The target is the bacterial large ribosomal subunit protein uL18.

Target sequence: MSQVDKTARRQKIKARSRAVVRGTQERPRLCVFRSLSQIYAQLIDDESGKTLMAASSMSKENAGLTGTKSEVSAAIGKQIAEKALAQGISRVVFDRNGFRYHGRIKALADGAREAGLIF

Starting antibody Fv, with heavy (HC) and light (LC) chains each numbered sequentially: VH: QVQLQQSGPRLVRPSQTLSLTCAISGDSISSDLDWWSWIRQSPSRGLEWLGRTFLSVPPSNKYAVSVESRITVNPDTSRNQFTLQLNSVTPEDTALYYCARARLDESSGGAFDYWGQGTLVTVSS VL: QSALTQPASVSGSPGQSITISCTGTSSDIGRYNLVHWYQQHPDKAPKVLLYEVSKRPSGVSSRFSGSKSGNTASLTISGLQAEDQADYHCQSFAGSARFVFGGGTKLTVL

In silico complex, binder last:
Amino acid sequence: MSQVDKTARRQKIKARSRAVVRGTQERPRLCVFRSLSQIYAQLIDDESGKTLMAASSMSKENAGLTGTKSEVSAAIGKQIAEKALAQGISRVVFDRNGFRYHGRIKALADGAREAGLIF
Amino acid sequence: QVQLQQSGPRLVRPSQTLSLTCAISGDSISSDLDWWSWIRQSPSRGLEWLGRTFLSVPPSNKYAVSVESRITVNPDTSRNQFTLQLNSVTPEDTALYYCARARLDESSGGAFDYWGQGTLVTVSS
Amino acid sequence: QSALTQPASVSGSPGQSITISCTGTSSDIGRYNLVHWYQQHPDKAPKVLLYEVSKRPSGVSSRFSGSKSGNTASLTISGLQAEDQADYHCQSFAGSARFVFGGGTKLTVL
Repeated sequence: MSQVDKTARRQKIKARSRAVVRGTQERPRLCVFRSLSQIYAQLIDDESGKTLMAASSMSKENAGLTGTKSEVSAAIGKQIAEKALAQGISRVVFDRNGFRYHGRIKALADGAREAGLIF
Repeated sequence: QVQLQQSGPRLVRPSQTLSLTCAISGDSISSDLDWWSWIRQSPSRGLEWLGRTFLSVPPSNKYAVSVESRITVNPDTSRNQFTLQLNSVTPEDTALYYCARARLDESSGGAFDYWGQGTLVTVSS
Repeated sequence: QSALTQPASVSGSPGQSITISCTGTSSDIGRYNLVHWYQQHPDKAPKVLLYEVSKRPSGVSSRFSGSKSGNTASLTISGLQAEDQADYHCQSFAGSARFVFGGGTKLTVL
């Protein structure tokens, strides 16, 4: 495969990925971001550009949250899922935001599914 | 190709523990998409979800409020199976017991897409 | 947890349409779109018929359709056939990672 073909293929893959990962109010995008010490989750309606709800390991409601980084990530996943379900949102599109699906990102997703969120 | 095969006794004395096993073939119990559940059916109550195990990290169990003081659902990853233990049974626990899989993805939406063959358990002295 | 309310039985003649209701509360059917329907023939385990109110798994006829309004979900079977004679169960998510079932409806094809 030529250098030009590889570049075009990567751009195609990125374009198809973006087309698949879009949120609506009915089925928002569960977007995850992690730093070295913290983890954040948002439900985003891409049609309106609004964040519908969020959960963060930094928020005041989580001041007593303890455990490994993975356990904290699972708790945040459960928390965002419970907020979504309480508002009648049962389905999301999971957006790993370029992070690999393992470790803390996977733990967050597992927590969300544990709470009953579908994705 | 997924199959759930149940086993366990059909007669249990009141106050004893009902124990059933669900063996899984064609799928792994360690899947991070699946709730592995026990459901029972009786003429008076219809279908009743009892509880499930979910093999997240850490593993998680959830039980119906009506039985949560008496029930345990245990996964066994080495044998690719999960069990029901229902303590202190009474005749009201007489029912047809099923194990079932709920897959938490777009194609199934958490519906129970595979069921065991059912085990009729009678609680009687 | 509240049980969902279904009629105990319904009947129809071949070729007709029938509707089976499933009524819950604002804490289950009225809140969530995780409402599923199962068909159960005698001596068989239930089989998914519809999921998430109205979605059909691969292999389920378009004669089966679902809807929901307020606290009530509905299963409609059009073009009724003899093999549709079975029990039908509804299920809803009830919050806190729990599900509840309806009492079931026996459909008789006349």

All structures here are computed rather than measured, so every effect on binding is a prediction.

The first variant carries HC L104Q in CDR-H3, where the leucine rests against target Ile118. Predicted affinity is higher, and this variant becomes the template, the design on which further edits are made. The glutamine keeps the Ile118 contact. Elsewhere some packing is lost, but HC Arg52 gains a salt bridge to target Glu114, and backbone hydrogen bonds form with target Asp110 and Arg91. The benefit may come from this more polar fit across the interface.

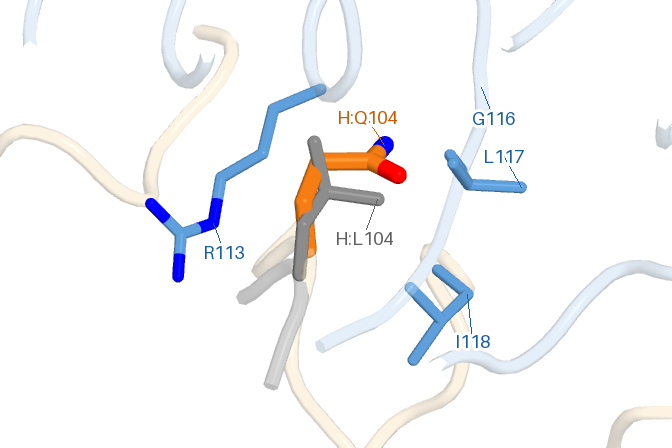
HC L104Q beside target Arg113, Gly116, Leu117 and Ile118, with the old side chain gray, the new one orange and target residues blue. Here and below, any dashes link polar atoms that lie close in one sampled model; the text goes by what most predictions agree on, which may be fewer bonds.

The next variant pairs HC D105L in CDR-H3 with LC K55W in CDR-L2. The aspartate grazes target Ile118 and Phe119, while the lysine lies against the similarly charged target Arg91. The pair ranks lower and is dropped. Both new side chains make only marginal contact, and HC Val57 loses its backbone hydrogen bond to target Asp110. The added hydrophobic surface probably finds little to bury itself against.

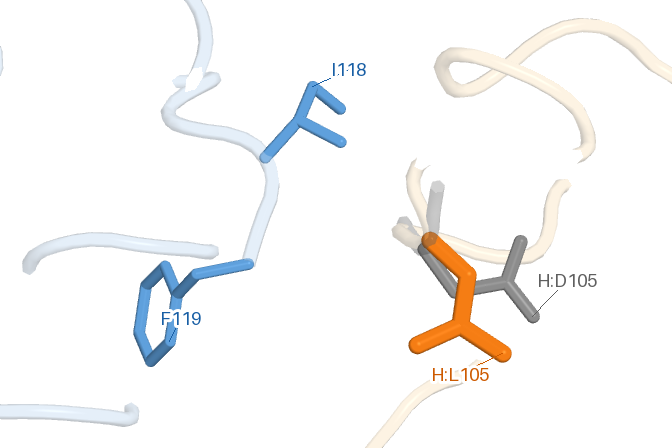
HC D105L near target Ile118 and Phe119.

In CDR-H1, HC D32Q replaces an aspartate that forms a salt bridge with Lys106 on a target helix. Computed binding is about the same, so the template stays. The glutamine lies against target Tyr101 and Lys106, and contacts appear elsewhere with target Arg113, Glu114 and Ile118. These may offset the lost charge pair.

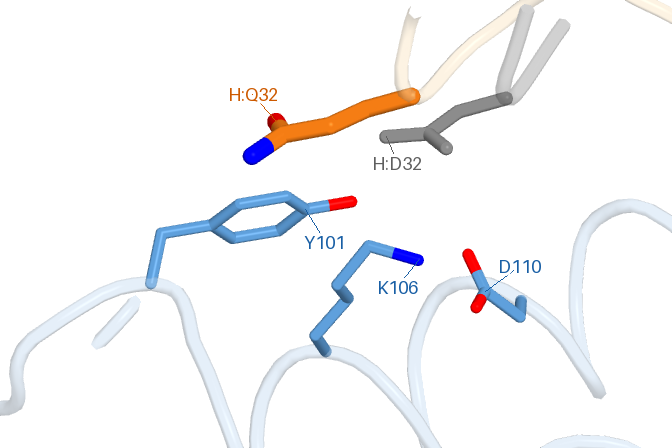
HC D32Q with target Tyr101, Lys106 and Asp110.

HC L33I in CDR-H1 comes together with LC G95D in CDR-L3. The leucine leans on target Arg113, and the glycine has no lasting contact with the target. Predicted binding is stronger, and both edits join the template. The isoleucine still meets Arg113, while the aspartate finds no stable target partner. HC Gln104 gains a hydrogen bond to the backbone of target Leu117, and LC Leu34 reaches target Ile118. The loops may settle more snugly, though neither edit can be credited alone.

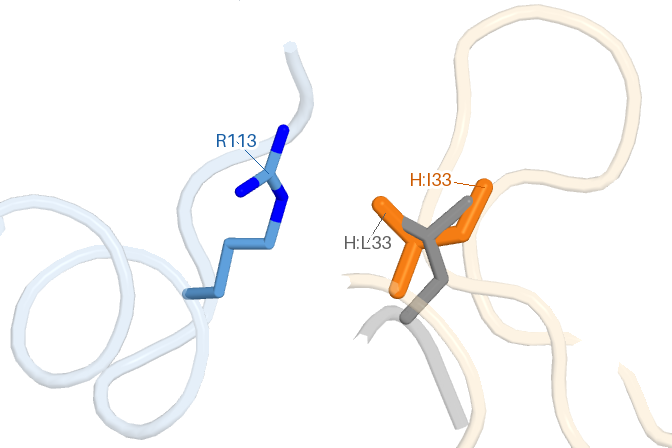
HC L33I next to target Arg113.

LC F99L changes a CDR-L3 phenylalanine that makes no consistent target contact. Computed binding goes up, and the edit is kept. The leucine does not engage the target either, but HC Trp35 and HC Arg52 now hydrogen-bond to the backbone of target Arg113 and Glu114, respectively. In exchange, the Arg52 salt bridge and CDR-H2 contacts with target Asp110 disappear, and HC Asp32 sits near the like charge of Asp110. The effect seems indirect, perhaps a shift in how the loops are supported.

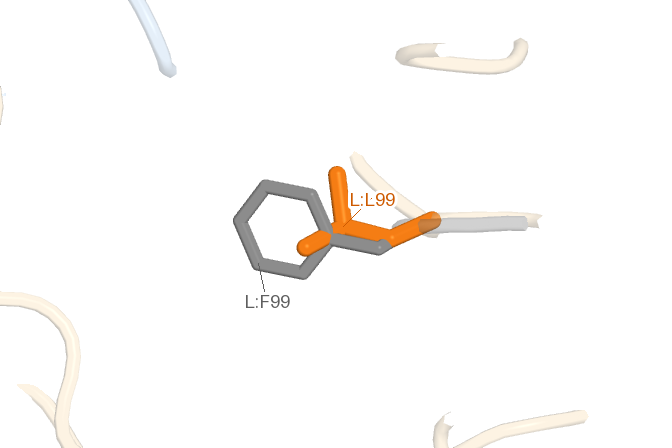
LC F99L, with the old binder overlaid on the new pose and no target residue close enough to draw.

Next come HC S60N in CDR-H2 and HC G109W in CDR-H3. The serine touches and hydrogen-bonds to target Glu114, while the glycine skims target Ile118. Predicted affinity is far lower, and neither edit is retained. The asparagine preserves the serine's interactions, and the tryptophan presses against target Arg91 and Ile118, so the contacts do not explain the loss. A bulky ring in place of glycine could strain CDR-H3, but that edit is not tested alone.

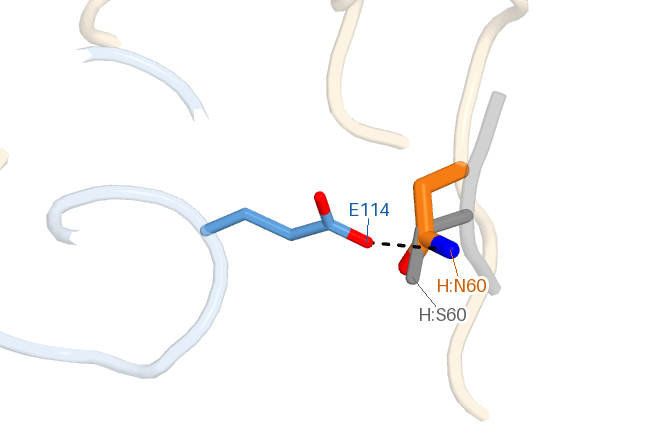
HC S60N beside target Glu114.

HC G110V alters the neighboring CDR-H3 glycine, which also just reaches target Ile118. This variant ranks lower, leaving the template as it is. The valine makes no better contact, and although HC Ser56 now meets target Asp110, HC Trp35 loses its hydrogen bond to the target Arg113 backbone. The loop may need a conformation that glycine allows and a branched side chain resists.

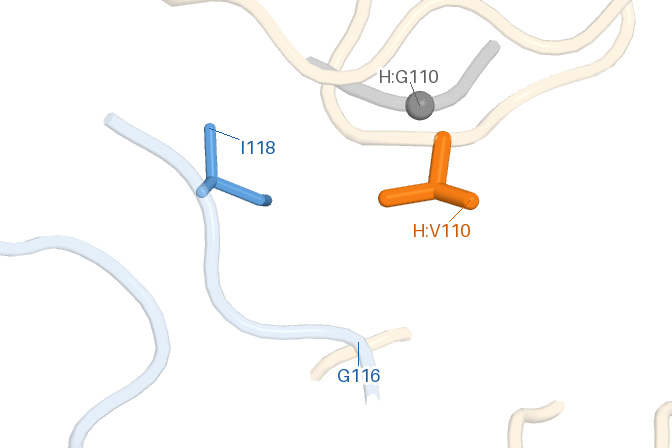
HC G110V near target Gly116 and Ile118.

HC D105G returns to the aspartate at the fringe of target Ile118 and Phe119. The edit is expected to reduce affinity and is set aside. Glycine is just as peripheral, but HC Trp35 and HC Gln104 both lose hydrogen bonds to target Arg113, and Gln104 no longer rests against it. The aspartate may help shape CDR-H3, which would also fit the result of the pair containing HC D105L.

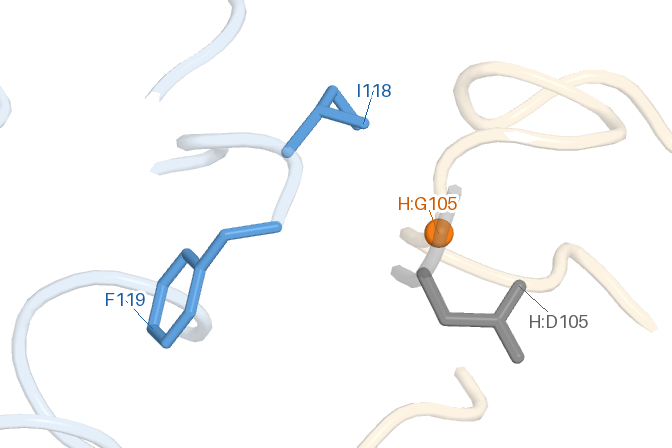
HC D105G with target Ile118 and Phe119.

In CDR-L3, LC A97G trims an alanine that brushes target Ala115. Predicted binding is weaker, so the alanine stays. Glycine has no persistent target contact, and the other contacts are unchanged. Losing the methyl group may cost a little packing or leave the loop too flexible.

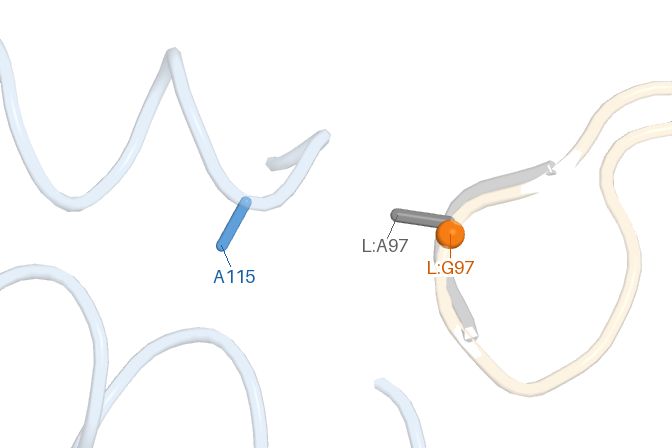
LC A97G near target Ala115.

HC D32G removes the CDR-H1 side chain that pairs with target Lys106 and, in this template, sits close to target Asp110. Predicted affinity is higher, and the edit is carried forward. The glycine only grazes target Asp110 and Arg113. Relief of charge repulsion may outweigh the lost salt bridge. Glutamine also removes the charge, without a gain, but in a template lacking that close approach; glycine's small size or flexibility could matter too.

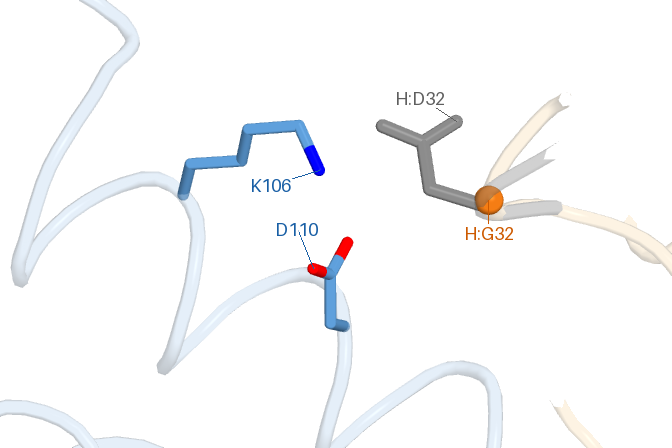
HC D32G beside target Lys106 and Asp110.

Another variant combines HC W35R in CDR-H1 with LC R31Y in CDR-L1. The tryptophan hydrogen-bonds to the target Arg113 backbone and lies against target Glu114, while the LC arginine contacts target Ala86. Computed binding goes down sharply, and the pair is discarded. HC Arg35 keeps the hydrogen bond but not the packing, and LC Tyr31 covers target Leu85 and Ala86. HC Arg52 and LC Asn33 lose hydrogen bonds to the target backbone, and LC Phe93 leaves Leu85. Disruption across both chains probably accounts for the drop, and either edit could contribute.

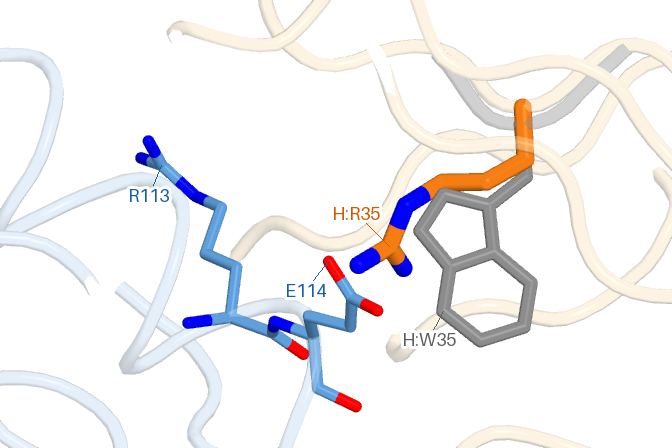
HC W35R with target Arg113 and Glu114, the old binder overlaid on the new pose.

HC P58S in CDR-H2 is paired with LC E52N in CDR-L2. The proline lightly touches target Glu71, and the glutamate forms a salt bridge with target Arg91. The variant ranks higher and becomes the template. The serine has no regular target contact, the asparagine scarcely reaches Arg91, and HC Glu106 shifts its packing toward target Arg27. HC Ser56 now touches and hydrogen-bonds to target Asp110. Removing the proline might let CDR-H2 adjust, though the two effects are not separated.

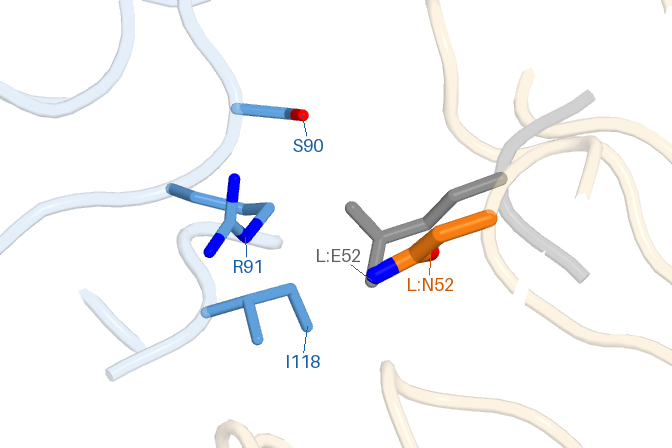
LC E52N near target Ser90, Arg91 and Ile118.

LC Y32N replaces a CDR-L1 tyrosine that rests on target Leu85. Predicted affinity is essentially unchanged, and the template keeps the tyrosine. The asparagine gives up Leu85 and only skirts target Gly88 and Ser90. The ring therefore seems dispensable, perhaps because LC Phe93 also covers Leu85.

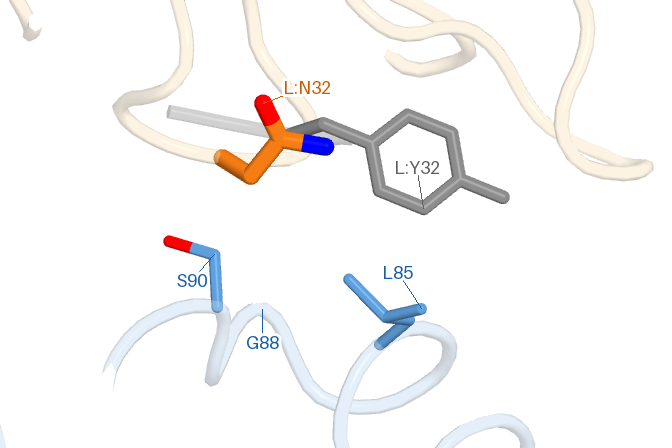
LC Y32N with target Leu85, Gly88 and Ser90.

HC I33V shortens the side chain lying against target Arg113, while LC N52E restores glutamate where asparagine hardly meets target Arg91. Computed binding holds about level, so the template stands. Valine maintains the Arg113 contact. LC Glu52 regains its salt bridge to Arg91 as HC Glu106 trades its own for packing and a backbone hydrogen bond. The arginine appears to swap partners with little net benefit.

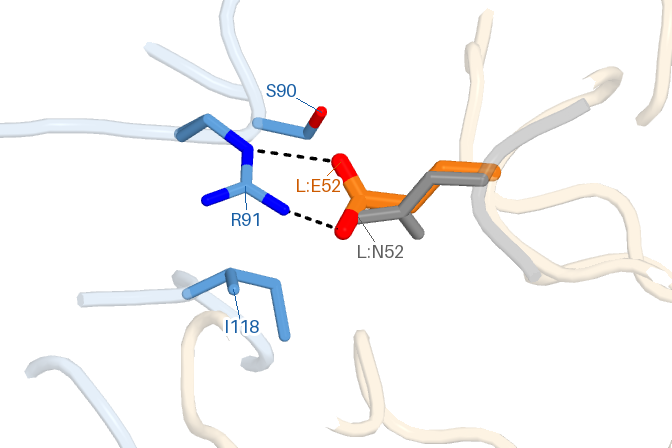
LC N52E beside target Ser90, Arg91 and Ile118.

The best design is the template carrying HC D32G, L33I, P58S and L104Q with LC E52N, G95D and F99L. It ranks far higher than the start, and its interface is modeled with confidence.

Its sequence: VH: QVQLQQSGPRLVRPSQTLSLTCAISGDSISSGIDWWSWIRQSPSRGLEWLGRTFLSVSPSNKYAVSVESRITVNPDTSRNQFTLQLNSVTPEDTALYYCARARQDESSGGAFDYWGQGTLVTVSS VL: QSALTQPASVSGSPGQSITISCTGTSSDIGRYNLVHWYQQHPDKAPKVLLYNVSKRPSGVSSRFSGSKSGNTASLTISGLQAEDQADYHCQSFADSARLVFGGGTKLTVL

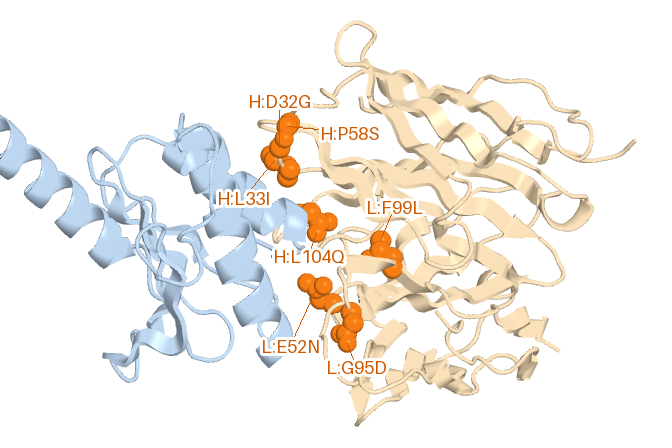
The whole final complex, with the target pale blue, the binder pale orange and side chains that differ from the start as orange spheres.

Against this target, the predictions favor a binder that holds the helix bearing Asp110, Arg113 and Glu114 through both packing and hydrogen bonds. Aromatic HC Trp35 and Phe54 and a branched aliphatic residue at HC position 33 supply packing. Trp35 and HC Arg52 bond to the target backbone, while the small polar HC Ser56 and Ser60 meet its acidic side chains. Glutamine is preferred to leucine at HC position 104, spanning target Arg113 and Ile118.

Beside that helix, the models place hydrophobic LC Leu34 and Phe93 over target Ile118 and Leu85, and acidic HC Glu106 against target Arg27 and Arg91. A second acid near Arg91 brings no evident advantage, and glycine is favored over aspartate at HC position 32, near target Asp110.

The predictions argue against enlarging the CDR-H3 glycines or replacing HC Trp35, although the evidence for HC Gly109 and Trp35 comes only from paired edits. They also favor keeping HC Asp105 and LC Ala97, which make little target contact but may hold their loops in shape.